Target, a RelE/StbE family mRNA interferase toxin of a type II toxin-antitoxin system from the TACK group: MPYRAAFTRSFLRELKKLPDDVKSQVLEAINDILANPFSGVKLRGELEGYWRWRVGKYRIIYLIDRESQIVVFLDVGSRKAIYE

Starting design, a 94-residue minibinder: MSYKEKVAKMSPEEKIKFGRQLFKKLIEAAVDVLPGESKILHLSPEFGPIVNLPNKTEEEVKELAERLAKKLNAKVKKIEKKGNIFEVEFEPLQ

Structure prediction before any mutation:
């Protein structure tokens, strides 16, 4: 596996809240992100340095630490306005 | 057949599918056992689940490792301290 996954407290709390079918899709997206983190959308402006991966109406927000080969999963949510 | 032999017989496509399913199980187990705690999760090259647990005592880590092992249907293969982080590796029984 090219990247290891770090999960913040906030990400895990939000993951636990998701409906089962959405949670399954998010877990699959986590695997996709770890396989190629740079294929997501790099954010700009106030959120510069963060990345976004869409899962239906939900978004995964993450950071990539290339030196350590770690993806830091920061948040997941359905609130579009947070990251537009 | 041992877990190592099982994995060694898998095709590359089977390993990808197996690893993805195993990692989802690891995430779910970690959420159930370690709620609200930051953690690092990955798989070894031999598809052994690994959890890195910062800022824990050895006693806490041993208890958490046994609970995780039950959720994963695995045994605790190794517990190693690296600075303030404990690395726990598991070997699935199946």
């Amino acid at each position: 596996m090219p990247y290891r996954a770090a999960f913040t407290r906030s990400f895990l709390r939000e993951l636990k809240k998701l409906p089962d079918d959405v949670k399954s899709q998010v877990l699959e997206a986590i695997n996709d992100i770890l396989a190629n983190p740079f294929s997501g959308v790099k954010l700009r402006g106030e959120l510069e340095g963060y990345w976004r991966w869409r899962v239906g109406k939900y978004r995964i927000i993450y950071l990539i630490d290339r030196e350590s080969q770690i993806v830091v999963f920061l948040d997941v949510g359905s609130r579009k306005a947070i990251y537009e | 057949m041992s877990y190592k032999e099982k994995v060694a017989k898998m095709s590359p496509e089977e390993k990808i599918k197996f690893g993805r399913q195993l990692f989802k199980k690891l995430i779910e187990a970690a959420v159930d056992v370690l709620p609200g705690e930051s953690k690092i999760l990955h798989l070894s090259p031999e598809f052994g689940p690994i959890v890195n647990l910062p800022n824990k005592t050895e006693e806490e880590v041993k208890e958490l490792a046994e609970r995780l092992a039950k959720k994963l249907n695995a045994k605790v293969k190794k517990i190693e301290k690296k600075g303030n982080i404990f690395e726990v590796e598991f070997e699935p029984l199946q």

The site combined a target strand, Arg4 to Phe7, with neighboring helices that offered nonpolar side chains (Leu12, Leu27, Ile30, Leu34) and a polar, acidic patch (Glu28, Asn31, Asp32). The binder's second helix lay across this surface, while its first strand and the preceding loop made backbone hydrogen bonds to the target strand. All structures were predicted, and every effect on binding was a computed judgment of the interface, not a measurement.

## Mutant 1: P35D, K39R

The loop substitutions P35D and K39R were together computed to be unfavorable against the starting design. Binder Pro35 had only grazed target Lys16, while binder Lys39 had shared a backbone hydrogen bond with target Phe7 and rested against Leu12. The mutant could not be placed reliably, and neither substitution could be singled out. The start remained the working design.

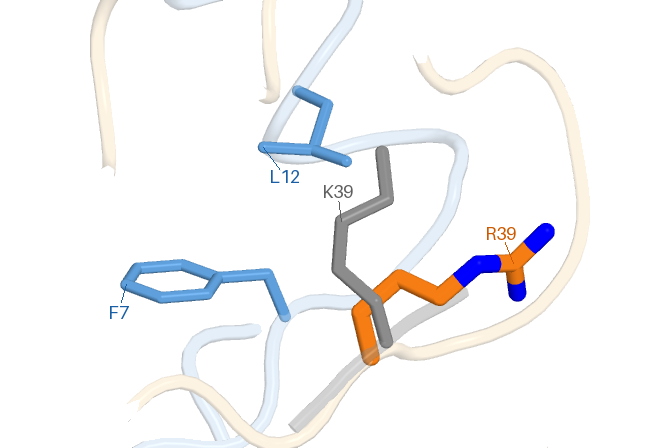
K39R beside target Phe7 and Leu12, with the old side chain in gray, the new one in orange and target residues in blue. In every panel, a dashed line is a polar contact in that particular model; only those that persist from model to model count as bonds in the text.

## Mutant 2: K24Y, E37D

K24Y with E37D was computed to be strongly unfavorable. Lys24, in the binder's second helix, had lain against target Leu27 and formed a salt bridge with target Glu28. Glu37, in the binder's loop, had only brushed target Arg9 and Leu12. No dependable binding mode emerged. Removing the lysine's charge was a plausible cause, but the pair did not isolate it.

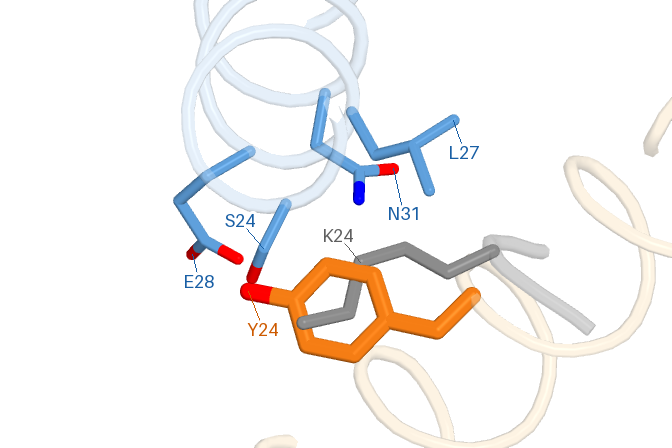
K24Y laid onto the earlier design's pose, with target Ser24, Leu27, Glu28 and Asn31.

## Mutant 3: R20M

On its own, R20M was computed to be highly unfavorable. From the second helix, binder Arg20 had made salt bridges to target Glu28 and Asp32, and had met Asn31 through both packing and a backbone hydrogen bond. The mutant's placement was uncertain. Methionine is long and flexible but uncharged, so it probably left both acids without a partner.

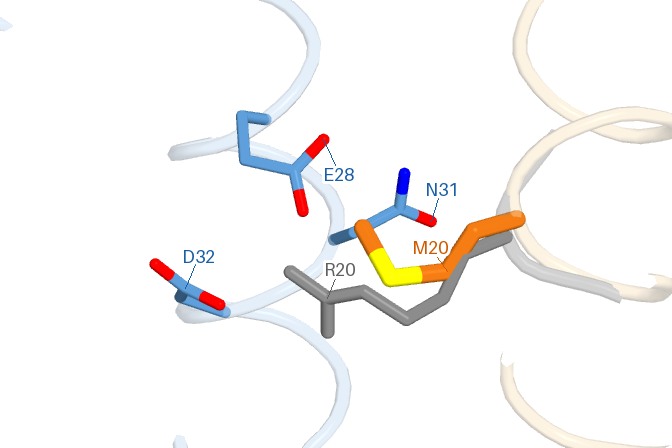
R20M overlaid on the earlier design's pose, near target Glu28, Asn31 and Asp32.

## Mutant 4: R20W, K24I

A large unfavorable effect was computed for R20W with K24I. Both binder residues that had formed salt bridges to the acidic patch became hydrophobic, and no reliable complex was predicted. Nonpolar bulk apparently could not replace charge pairing here, although each substitution's share was unknown.

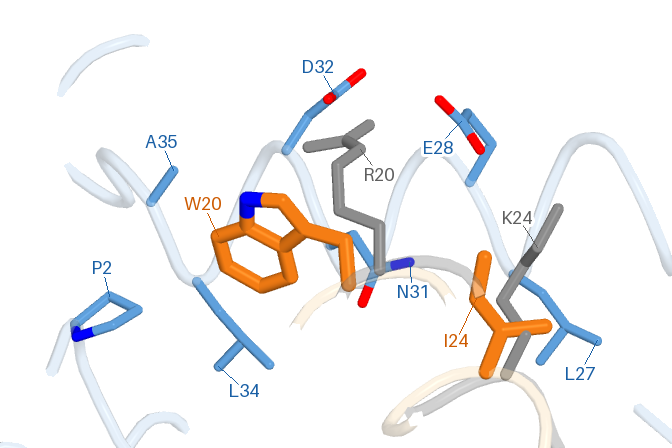
R20W and K24I among target residues including Leu27, Glu28, Asn31 and Asp32.

## Mutant 5: G36E

The single substitution G36E was computed to be very unfavorable. The backbone of Gly36, in the binder's loop, had hydrogen-bonded to target Arg9. Glutamate might seem a natural partner for that arginine, yet the mutant had no well-defined position on the target. Glycine allows backbone angles and close approaches that other residues resist, and the loop may have needed either.

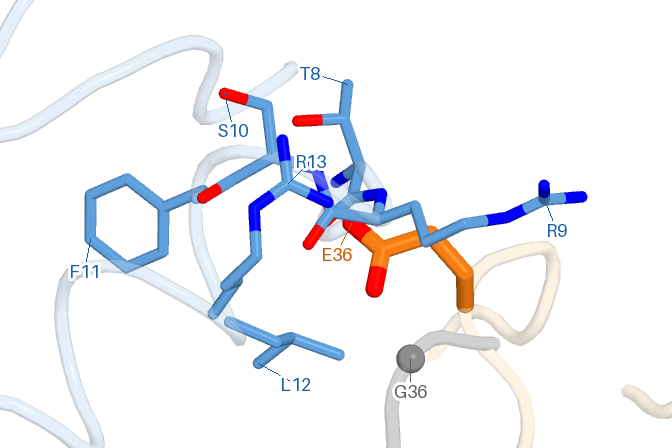
G36E laid onto the earlier design's pose, alongside target residues Thr8 to Arg13.

## Mutant 6: R20N, V31D

Combining R20N and V31D was computed to be strongly unfavorable. Asparagine is neutral and much shorter than binder Arg20, which had reached two target acids. Farther along the same helix, binder Val31 had leaned on target Lys16, and aspartate put a charge in place of that nonpolar side chain. Either change could have hurt, and the predicted arrangement was too uncertain to show new contacts.

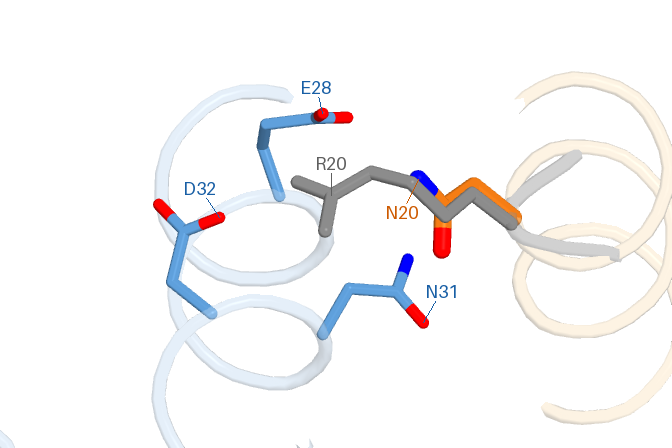
R20N superposed on the earlier design's pose, with target Glu28, Asn31 and Asp32.

## Mutant 7: E28M

E28M was computed to be favorable, and this mutant became the working design. The binder's own Glu28, in the second helix, had touched target Leu27 without forming a salt bridge. Met28 kept that contact and also packed against target Lys23. A flexible nonpolar side chain likely suited the leucine and the lysine's hydrocarbon stem better than a carboxylate had.

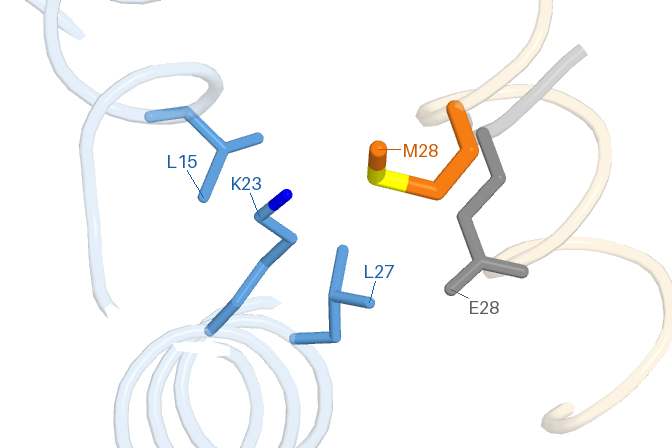
E28M with target Leu15, Lys23 and Leu27.

## Mutant 8: L41M

L41M was computed to be roughly neutral and was not carried forward. In the binder's first strand, Leu41 and Met41 both made a backbone hydrogen bond with target Ala5 and sat against target Phe7. The two hydrophobic side chains are similar in size and seemed to serve equally well.

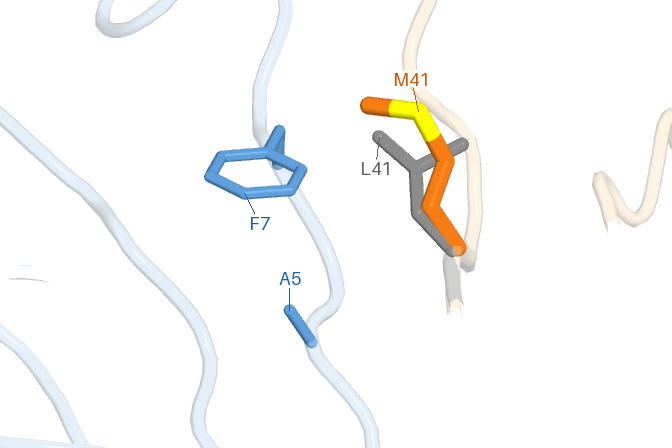
L41M next to target Ala5 and Phe7.

## Mutant 9: K24F

For K24F, the computed effect was heavily unfavorable. In the working design, binder Lys24 had lain along target Leu27 and Glu28 and formed a salt bridge with the latter. The mutant could not be positioned with confidence. Lysine probably fitted because it offers both a slim nonpolar stem and a charged tip, whereas a ring is bulky and neutral, a reading also consistent with the K24Y double mutant.

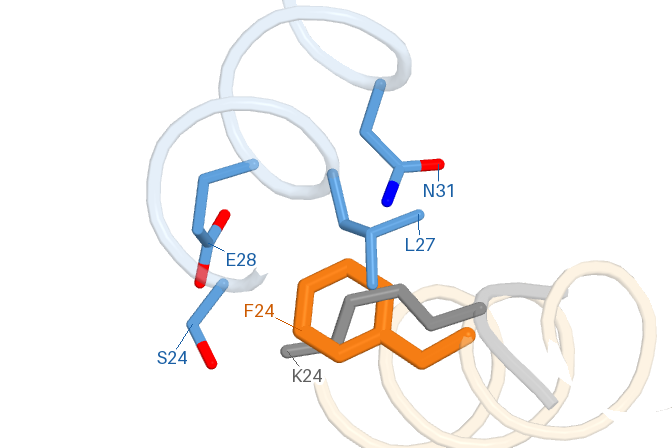
K24F near target Ser24, Leu27, Glu28 and Asn31.

## Mutant 10: R20K

R20K was computed to be strongly unfavorable, despite preserving the charge. Binder Lys20 retained the salt bridge to target Glu28 and the packing against Asn31. It lost the salt bridge to target Asp32, a hydrogen bond to the backbone of target Glu28, and the backbone hydrogen bond to Asn31. This suggested that the patch needed arginine's broad guanidinium group, which can engage several partners at once.

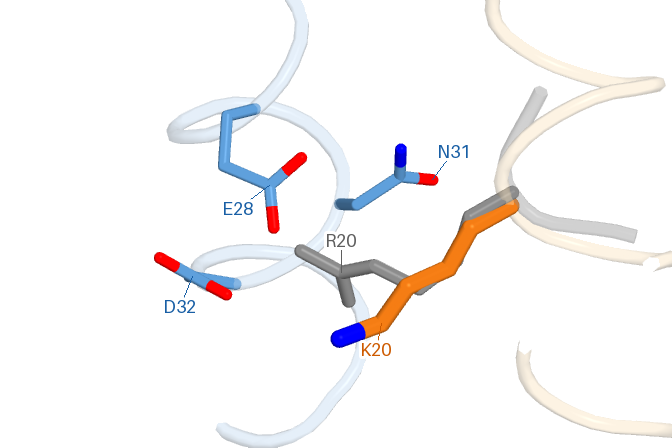
R20K with target Glu28, Asn31 and Asp32.

## Mutant 11: Q21E, N52E

Together, Q21E and N52E were computed to be favorable, and both joined E28M in the working design. In the binder's second strand, Asn52 had hardly reached target Arg4, whereas Glu52 formed a salt bridge with it. In the second helix, binder Gln21 had skimmed target Glu28, and Glu21 now placed a like charge near that acid. The new salt bridge may have outweighed some repulsion, but neither substitution was tried alone.

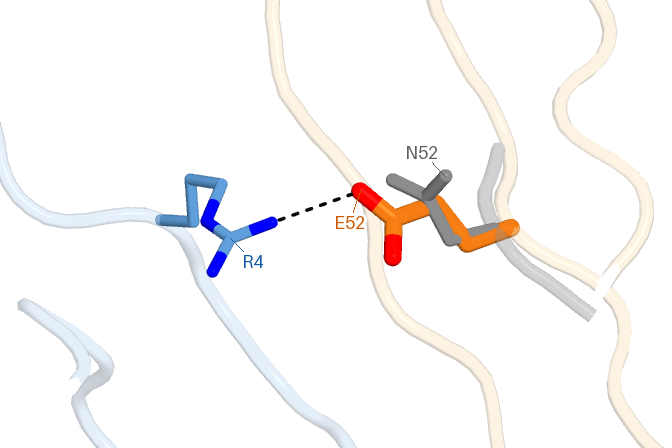
N52E beside target Arg4.

## Mutant 12: R20S, F23Y

R20S with F23Y was computed to be highly unfavorable. Serine lacks the reach and charge with which binder Arg20 had spanned the acidic patch. Tyrosine added a hydroxyl to Phe23, a residue of the binder's second helix that had rested on target Ala5 and Leu34. No trustworthy complex was obtained, and the earlier single substitutions suggested that losing the arginine could have been enough.

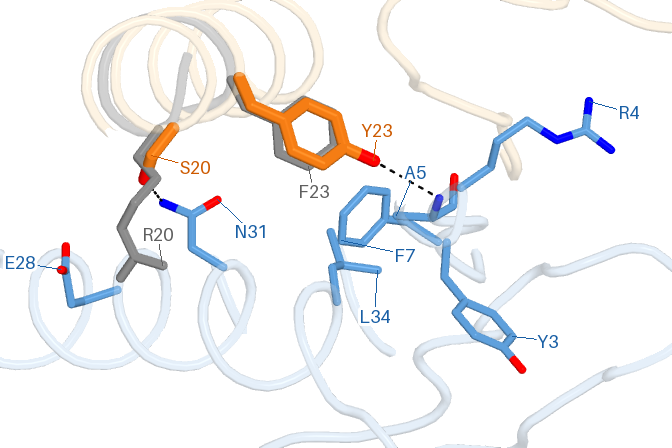
F23Y and R20S among target residues including Ala5, Glu28, Asn31 and Leu34.

## Mutant 13: E21Y

An unfavorable effect was computed for E21Y. It removed the close approach of binder Glu21 to the like-charged target Glu28, and Tyr21 made no consistent contact with the target. Relieving a repulsion would ordinarily be expected to help, so the contacts did not explain this result.

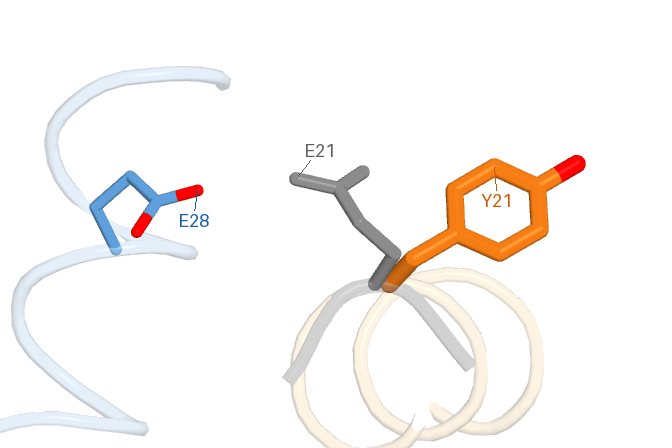
E21Y near target Glu28.

## Mutant 14: F23Y

Taken alone, F23Y was computed to be unfavorable. Binder Tyr23 still met target Leu34 but lost the contact that Phe23 had made with target Ala5. The polar hydroxyl was probably hard to accommodate on this nonpolar surface between the target's strand and helix.

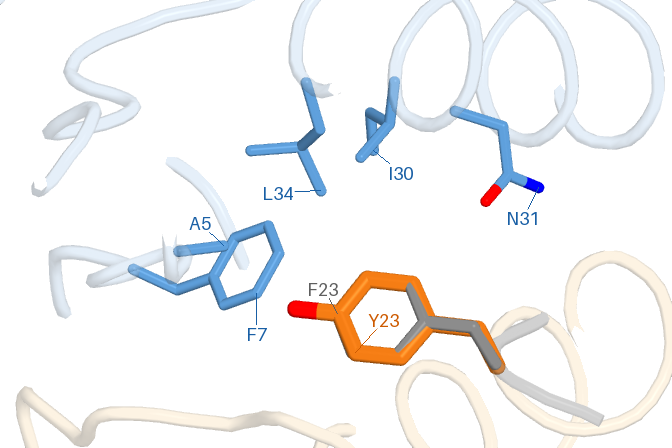
F23Y with target Ala5, Phe7, Ile30, Asn31 and Leu34.

## Mutant 15: R20K, G36Y

The pairing of R20K and G36Y was computed to be very unfavorable. It altered both the binder arginine that had bridged target Glu28 and Asp32 and the loop glycine that had hydrogen-bonded to target Arg9, leaving the binding mode unresolved. R20K had already been costly alone, so the tyrosine's contribution could not be judged.

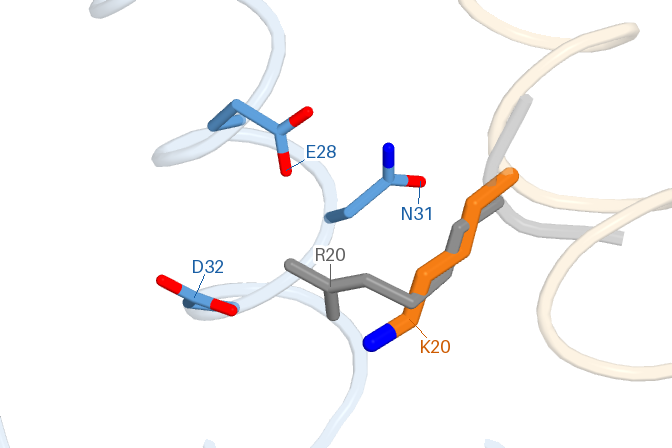
R20K in the double mutant, with target Glu28, Asn31 and Asp32.

## Mutant 16: K39P

K39P was computed to be strongly favorable and entered the working design. Like the lysine it replaced, binder Pro39 packed against target Leu12 and shared a backbone hydrogen bond with target Phe7, which proline can do through its carbonyl. Elsewhere, binder Val31 gained a contact with target Leu15. Since the local contacts were unchanged, one possible explanation was that proline's ring held the loop in a shape suited to pairing with the target strand.

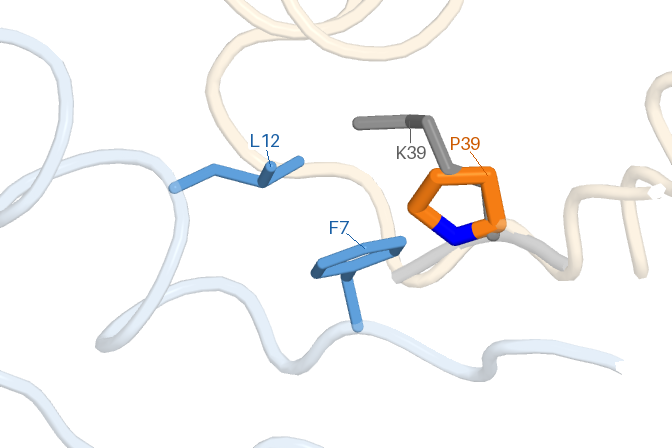
K39P beside target Phe7 and Leu12.

## The best design and what the target favored

The best design carried Q21E, E28M, K39P and N52E, and its confidently predicted interface was computed to be far more favorable than that of the start.

Final sequence: MSYKEKVAKMSPEEKIKFGRELFKKLIMAAVDVLPGESPILHLSPEFGPIVELPNKTEEEVKELAERLAKKLNAKVKKIEKKGNIFEVEFEPLQ

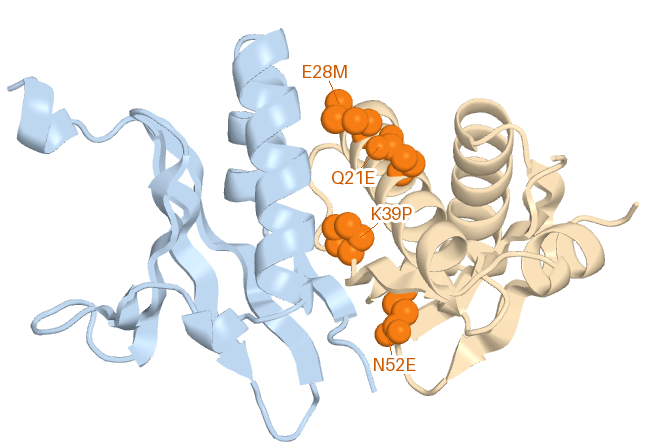
The whole final complex, with the target in pale blue, the binder in pale orange and the side chains that differ from the start as orange spheres.

The predictions favored a binder helix that met the target's acidic patch with arginine at position 20 and lysine at 24. The rest of that face was nonpolar: phenylalanine at 23 against target Ala5 and Leu34, isoleucine at 27 (never varied) against target Phe7, Leu27 and Ile30, methionine at 28 against target Lys23 and Leu27, and valine at 31 against target Leu15 and Lys16.

In the binder's loop and first strand, they favored glycine at 36, proline at 39 and either leucine or methionine at 41, with backbone pairing to target Ala5 and Phe7 preserved. Glutamate at binder position 52, facing target Arg4, was favored as a pair with glutamate at 21.

The changes to avoid in the binder, according to the predictions, were replacing Arg20 even with lysine, putting an aromatic ring at 24, placing tyrosine at 21 or 23, and exchanging Gly36 for glutamate.